# Mutating a minibinder against a ketosteroid isomerase-like protein

The starting design is a helical minibinder of 85 residues that rests mainly against surface loops of a ketosteroid isomerase-like protein from Actinoplanes. Nothing here has been tested at the bench: all structures and changes in binding are computed.

Target sequence: MERDLPDVIAEITAAFEAYERALVADDVEGILAFFAPAAVRFGIADQQIGIEEQARWRRAQGGLPPGRRLKDTIIQGYGESVAVVTTLFGYPGSDVLGRQSQTWVRLPEGWRIVTAHVSEPARQPT

Starting binder: PGSSPFLDDEAYRAVLPHLQRQVEGSARYLLRLALEEGKSPDDPEVRAHRAWIEAFLRRKGIMAESGRPSFEEILEGLRRFFFDN

Here is the predicted structure of the unmutated complex.
């Protein structure tokens, strides 16, 4: 099996970085362009099945807080048409790190996210 | 209205703890910049976090849609968000 083909890694690295810039900028249409039409997203406390549900959800939400930083990002290629991206993410003022995973597939129109999952650890009681 | 048109009351309550963590983190960082590091109101990070908190409170209907709120008004909006929900 062909793992981590250099062209796949380069393409996904560029696509993921562009996606993250759109996310940080709250560029809703730019964000949506990275998802396949039938993509399923599980957010921390929400879900969207298909891009139309995601569009409604993102337009109803405000952007993310400033200062999002990624940590320990891993990109794995599987053949020429599938990649997985996982990362931790955090914000200033909190030591809680969220987790994000994405499955990307190479479609005729380019690389697209087909599944995304975001979670946070449970808040520790005080 | 005080909530997003996309989210009904049940959906809003389900996401509320996450929203509180986001707001708490941003507010704590803003206070650190201002009080511990002595950053001016014109510091880019101070402005960014303040602007985000203001926009959040307006979107939730806790603070007026217009005007330039004082710092005290922002703190009151945060108090209402955390204790009146």
């Amino acid at each position: 099996m062909e793992r981590d083909l250099p062209d796949v890694i380069a393409e996904i690295t560029a696509a993921f970085e562009a996606y993250e810039r759109a996310l940080v900028a709250d560029d809703v249409e730019g964000i949506l362009a990275f998802f396949a039409p039938a993509a399923v997203r599980f957010g921390i406390a929400d879900q969207q099945i298909g891009i139309e549900e995601q569009a409604r959800w993102r337009r109803a939400q405000g952007g993310l807080p400033p200062g999002r930083r990624l940590k320990d990002t891993i990109i794995q290629g599987y053949g020429e048409s599938v990649a997985v991206v996982t990362t931790l993410f955090g914000y200033p003022g909190s030591d809680v790190l969220g987790r994000q995973s994405q499955t990307w597939v190479r479609l005729p129109e380019g690389w697209r996210i087909v599944t995304a999952h975001v979670s946070e650890p449970a808040r520790q009681p005080t | 209205p005080g909530s997003s048109p996309f989210l009904d009351d049940e959906a809003y309550r389900a996401v509320l703890p996450h929203l509180q963590r986001q707001v708490e983190g941003s507010a704590r960082y803003l206070l650190r910049l201002a009080l511990e590091e002595g950053k001016s109101p014109d510091d880019p990070e101070v402005r960014a976090h303040r602007a985000w908190i203001e926009a959040f409170l307006r979107r939730k209907g806790i603070m007026a849609e217009s005007g330039r709120p004082s710092f005290e008004e922002i703190l009151e909006g945060l108090r209402r968000f955390f204790f009146d929900n």

From the binder's second helix, Arg21 forms a salt bridge with target Glu120 and lies against Arg123, while His18, Gln22 and Tyr29 meet target Ile44, Pro65 and Pro92, respectively. From the third helix, Trp52 covers target Leu64, Pro65 and Pro66 and hydrogen-bonds to the backbone of Gly63 and Leu64. Binder Ala48 and His49 also touch Pro66, and binder Arg59 rests on target Gln61 and Gly62. Two binder loop residues, Phe6 and Val15, reach target Arg56 and Ala45. Each round mutates the incumbent, the best binder so far.

1. R21Q, E24D and Y29E together weaken predicted binding, and the variant cannot be placed reliably on the target. Glutamine lacks the charge that pairs Arg21 with target Glu120, and glutamate takes away the ring lying on target Pro92. Either loss could matter, and a role for position 24 cannot be excluded, although it has no stable contact.

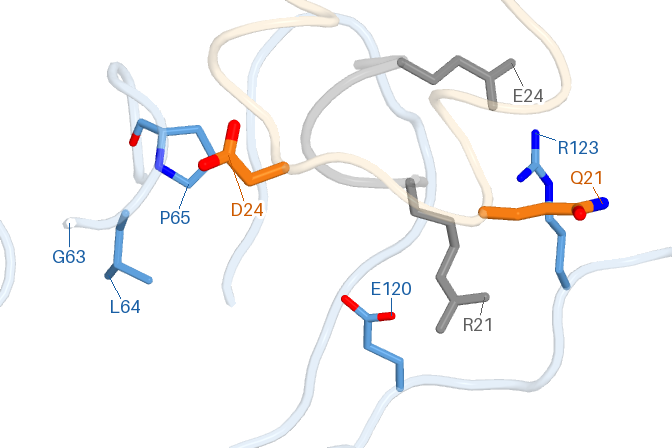
R21Q and E24D near target Pro65, Glu120 and Arg123, with old side chains in gray, new ones in orange and target residues in blue. These views use one predicted model apiece and draw its polar contacts as dashes; some don't hold up in repeat predictions, and the text doesn't count them.

2. With L7E, Y29F and R59V, the modelled interface deteriorates and no dependable pose emerges. Leu7 has no lasting contact, and phenylalanine retains the ring that meets target Pro92. Valine may be too short to reach target Gln61 and Gly62, and it suits helices poorly, but the three effects cannot be separated.

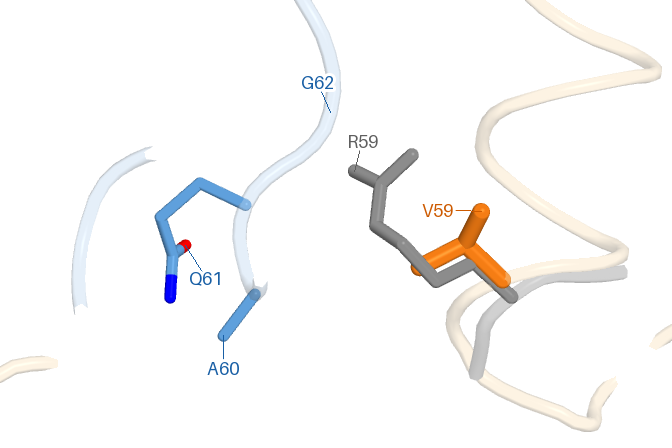
R59V beside target Ala60, Gln61 and Gly62.

3. Predicted binding is weaker for Q22A, E24M and A48G, with the binder's placement uncertain. Two of these mutations trim side chains that touch target prolines, Gln22 on Pro65 and Ala48 on Pro66. Thinner packing on that loop is a plausible cause, and glycine may also loosen the third helix.

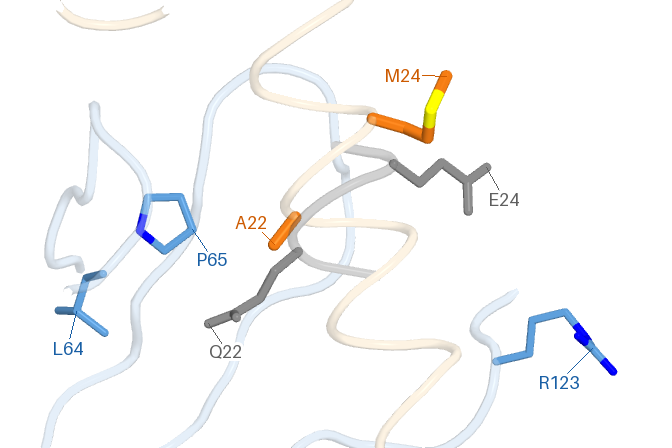
Q22A and E24M with target Leu64, Pro65 and Arg123.

4. R28Y, Y29H and R59H make the modelled interface deteriorate. In the incumbent, Arg28 only grazes target Gly93, Tyr29 sits on Pro92, and Arg59 reaches Gln61 and Gly62. The shorter histidines may fail to reproduce that packing, though the variant's pose is too doubtful to show it.

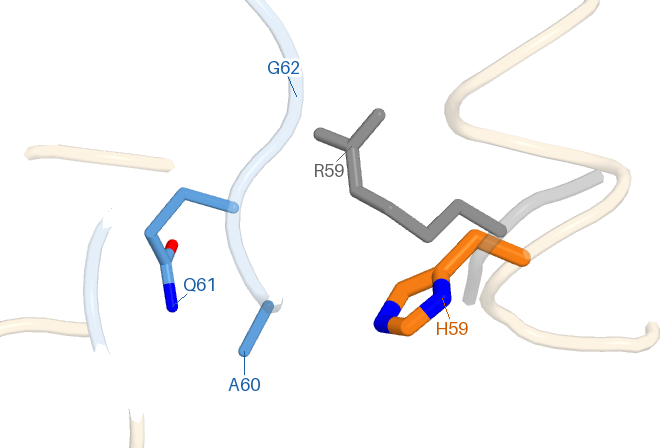
R59H next to target Ala60, Gln61 and Gly62.

5. Combining F6N, Q22Y and E24D gives weaker predicted binding and no settled pose. Asparagine removes the aromatic ring that lies against target Arg56, while tyrosine adds bulk where Gln22 fits against target Pro65. Crowding at that proline is one possible reading, but no mutation is isolated here.

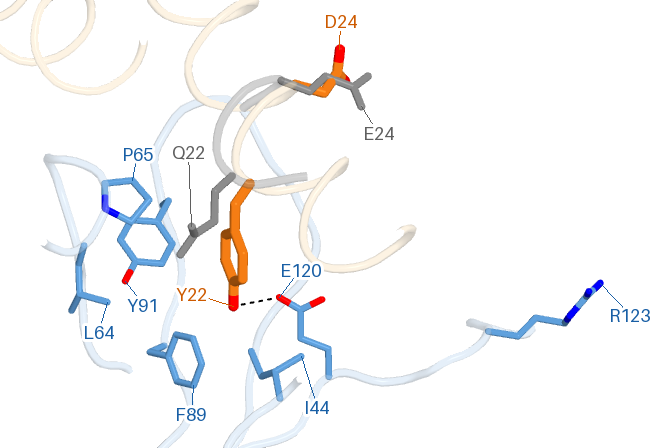
Q22Y and E24D among target residues including Ile44, Pro65, Tyr91 and Arg123.

6. E24L alone leaves predicted binding about the same. Neither glutamate nor leucine keeps a stable contact with the target from this position on the second helix, so the negative charge appears dispensable in the starting design. The mutation is not carried forward.

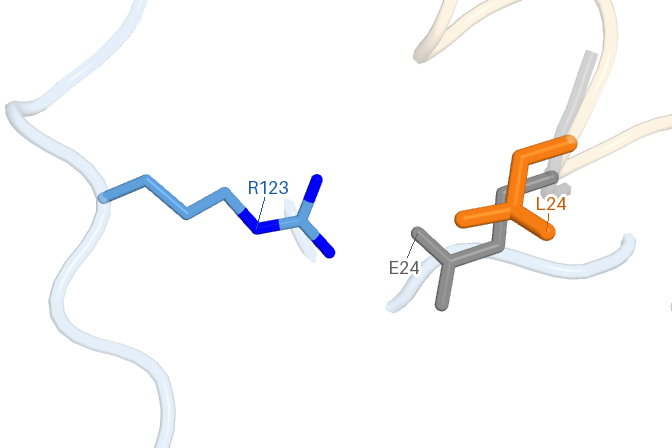
E24L and target Arg123.

7. The modelled interface deteriorates under A14F, E24S and A48K, leaving no trustworthy placement. Ala14 just brushes target Ala45, and Ala48 sits against target Pro66. Both are replaced by much larger residues, so the variant may simply lack room, and lysine also brings a charge up to a nonpolar ring.

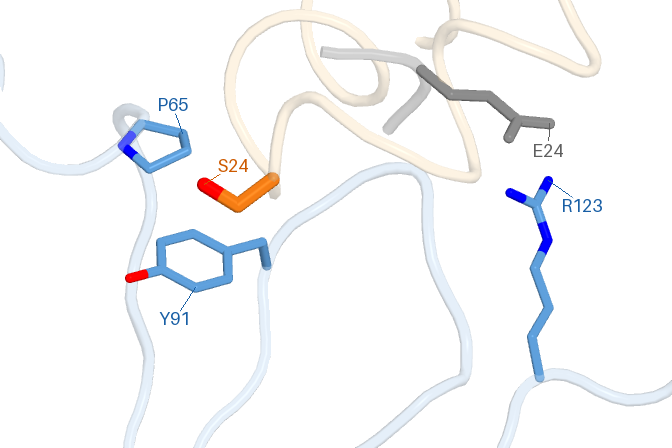
E24S with target Pro65, Tyr91 and Arg123.

8. H49M makes no appreciable difference to predicted binding. Methionine lies on target Pro66 as histidine does, which suggests that this contact depends more on filling the space than on histidine's polar ring. Farther along the helix, binder Arg59 loses touch with target Gln61. The incumbent keeps His49.

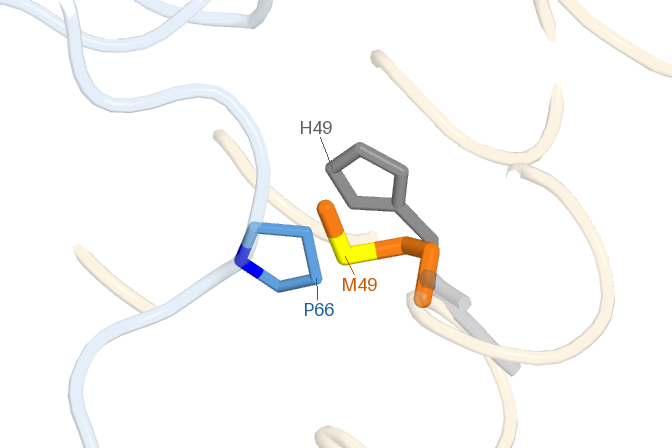
H49M against target Pro66.

9. S4W, G25L and Y29R lead to weaker predicted binding, and the new contacts cannot be resolved. Ser4 has no regular partner on the target. Gly25 lightly touches target Pro92 and Gly93, so leucine could crowd that loop just as arginine replaces the tyrosine ring resting on it.

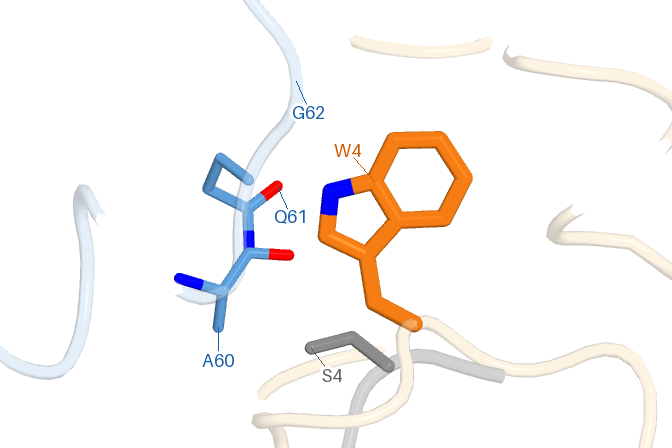
S4W near target Ala60, Gln61 and Gly62.

10. R59E is enough by itself to weaken predicted binding, and the binder no longer finds a reliable pose. Arg59 lies along target Gln61 and Gly62 without forming a salt bridge to the target. Glutamate is shorter and opposite in charge, so either lost reach or less favorable electrostatics could be responsible.

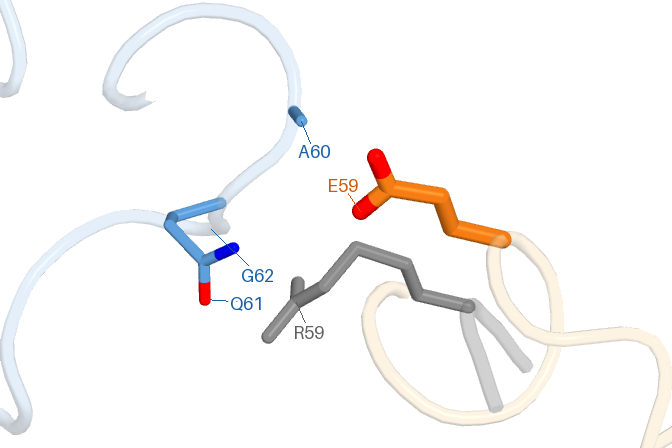
R59E alongside target Ala60, Gln61 and Gly62.

11. After F6L, predicted binding is essentially unchanged. Leucine does not maintain the contact that Phe6 makes with target Arg56, which implies that this loop contact contributes little. The starting design remains the incumbent.

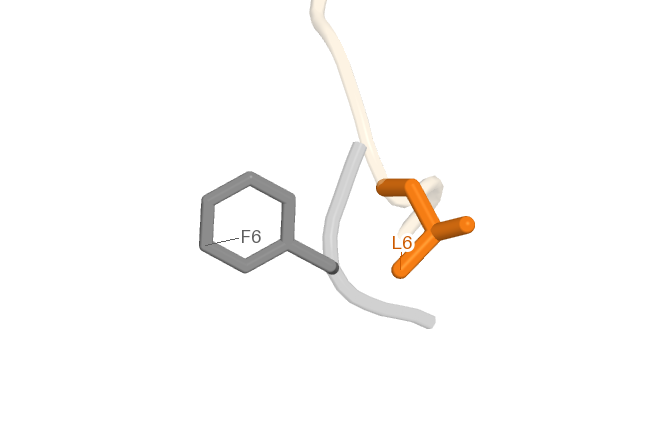
F6L, with no target residue close enough to be drawn.

12. E24W causes the modelled interface to deteriorate, and the pose becomes uncertain. Glu24 has no stable contact to lose, so the contacts do not explain the result. Because leucine is tolerated here in round 6, the size or shape of tryptophan is a likelier cause than the loss of charge.

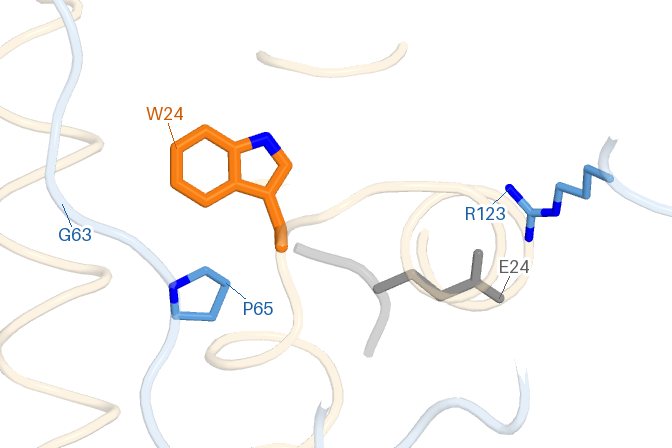
E24W near target Gly63, Pro65 and Arg123.

13. Predicted binding weakens with F6M, L7T and W52L, and no convincing pose remains. Leucine has no side-chain donor to replace the hydrogen bonding of Trp52 to the backbone of target Gly63 and Leu64, and it offers less surface to Leu64, Pro65 and Pro66. That makes W52L the natural suspect, though the two loop mutations may contribute.

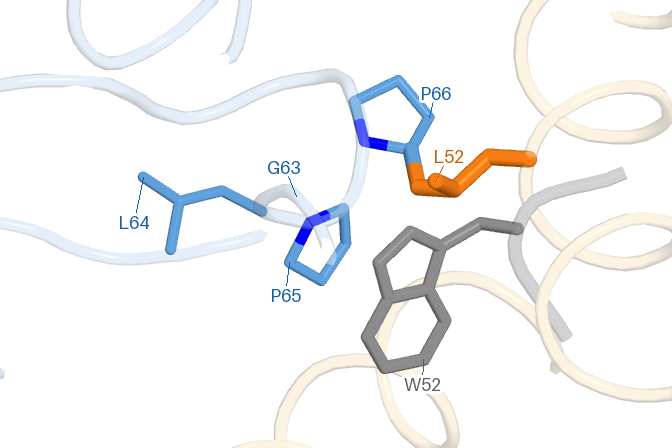
W52L at target Gly63, Leu64, Pro65 and Pro66.

14. I74L strengthens predicted binding, and this variant becomes the incumbent. Position 74, in the fourth helix, has no stable target contact with either side chain, yet the pose shifts. Binder Arg21 gains a hydrogen bond to the backbone of target Pro121, and Tyr29 picks up target Gly93, while Val15 and His18 let go of target Ala45 and Ile44. The effect is presumably indirect, perhaps through the way the binder's helices fit together.

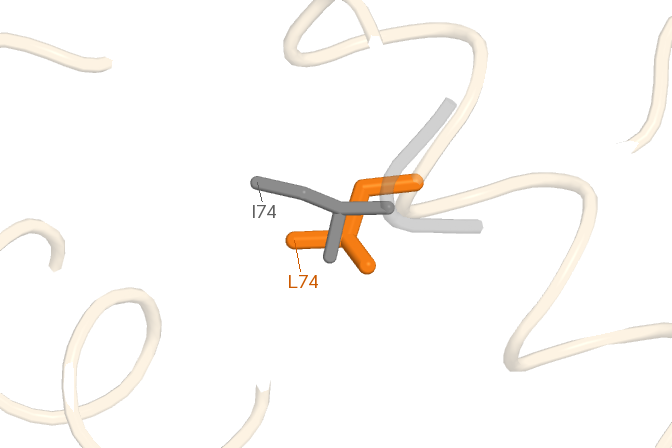
I74L, with no target residue within drawing range.

15. R21Q, A48G and R59L, added to the I74L design, make predicted binding far weaker and leave the pose undetermined. In this incumbent, Arg21 pairs with target Glu120, hydrogen-bonds to the Pro121 backbone and lies against Val96 and Arg123. Glutamine cannot keep the salt bridge, and the other mutations may reduce packing on target Pro66 and Gln61, so the damage could be shared.

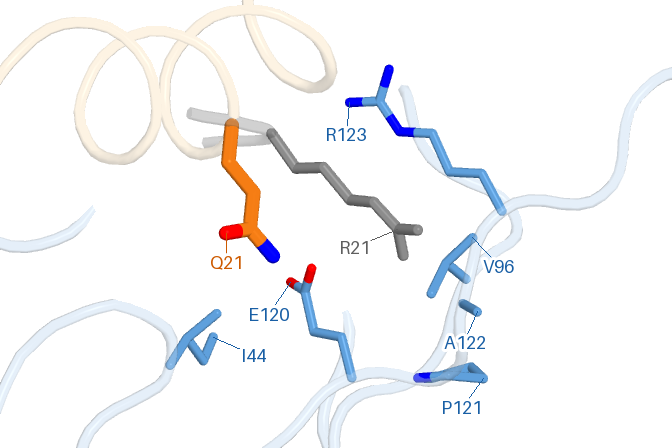
R21Q among target residues including Val96, Glu120, Pro121 and Arg123.

16. With R21Y, H49L and W52M, the modelled interface deteriorates sharply and the binder has no reliable placement. Tyrosine removes the charge facing target Glu120, and methionine removes the indole that hydrogen-bonds to the backbone of target Gly63 and Leu64. These seem likelier causes than H49L, given that another nonpolar residue is tolerated at position 49 in round 8.

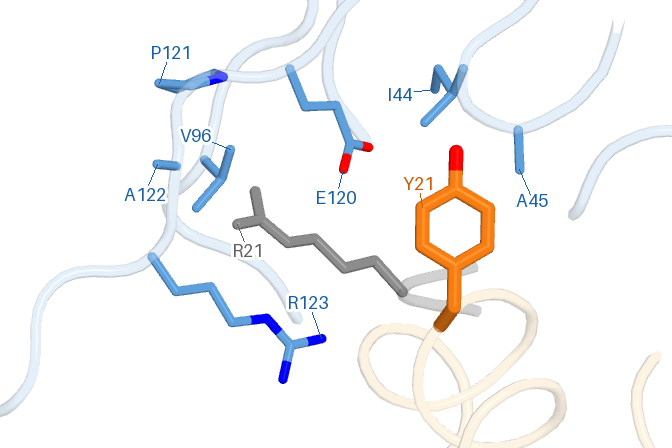
R21Y with target residues including Ile44, Val96, Glu120 and Arg123.

17. D9Y, R13L and N85D make predicted binding far stronger, and all three join I74L in the incumbent. None of these positions, two in the first helix and one at the C-terminus, holds a stable target contact before or after. Binder His18 regains target Ile44, while Arg21 loses its hydrogen bond to target Pro121, Tyr29 leaves target Gly93, and a salt bridge that Glu24 makes with target Arg123 in the I74L design disappears. These contacts do not account for so large a gain. A more stable first helix or a different charge distribution might, but no single mutation can be credited.

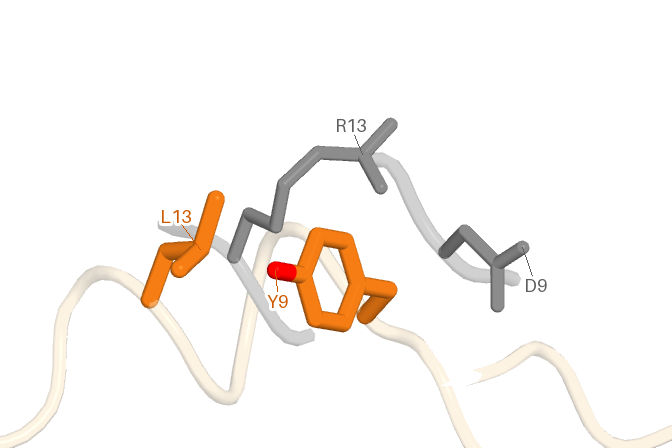
D9Y and R13L, with no target residue near enough to appear.

18. R21Q, Y29W and H49W yield much weaker predicted binding, with no dependable pose, and are not kept. The charge that pairs with target Glu120 is again removed, and bulky indoles replace the rings that fit against target Pro92 and Pro66. Lost attraction, crowding or both could underlie the result.

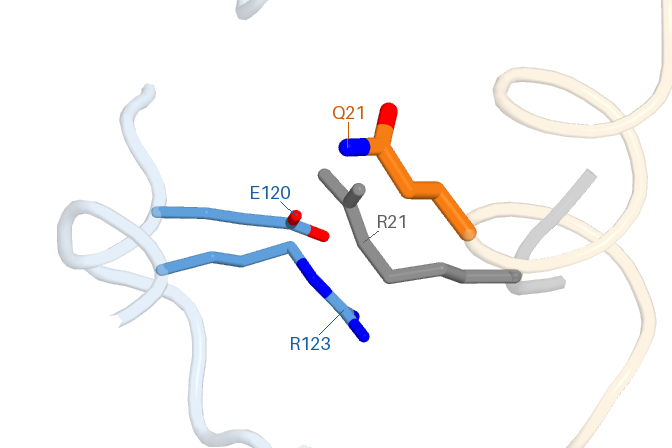
R21Q facing target Glu120 and Arg123.

The best design overall comes from round 17 and carries D9Y, R13L, I74L and N85D. Its interface is modelled with confidence, and its predicted binding is far stronger than that of the starting design.

Final binder: PGSSPFLDYEAYLAVLPHLQRQVEGSARYLLRLALEEGKSPDDPEVRAHRAWIEAFLRRKGIMAESGRPSFEELLEGLRRFFFDD

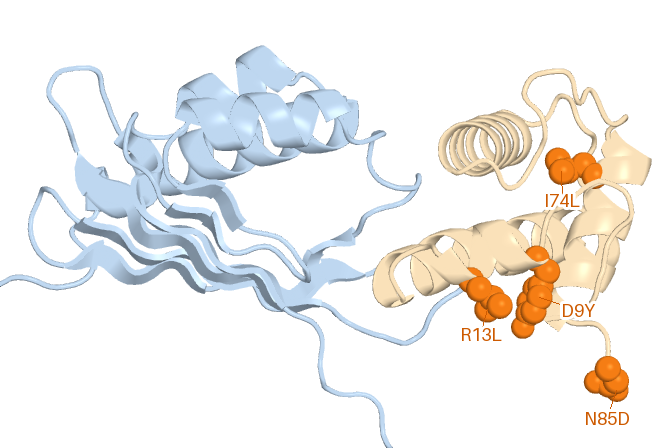
The whole final complex, with the target in pale blue, the binder in pale orange and the side chains that differ from the start as orange spheres.

Against this target, the predictions favor two helices fitted closely to the loops around target Pro65, Pro66 and Pro92. On the third helix, they favor tryptophan at binder position 52, which combines a broad surface with hydrogen bonding to the target backbone, and a small alanine at 48. Position 49 accepts histidine or methionine against Pro66. On the second helix, they favor a positive Arg21 opposite target Glu120, supported by His18 on Ile44, Gln22 on Pro65 and the Tyr29 ring on Pro92. Binder Arg28 also touches target Gly93 in the final model and hydrogen-bonds to its backbone. Most of these preferences are inferred from contacts and combined mutations, so their individual weights are uncertain.

The clearest substitutions to avoid are glutamate at binder position 59 and tryptophan at 24, each of which weakens predicted binding by itself in the starting design. Every combination that replaces Arg21, Gln22, Tyr29, Ala48 or Trp52 also fares worse. The predictions favor keeping those side chains and varying the supporting scaffold, since both gains come from positions with no stable target contact of their own.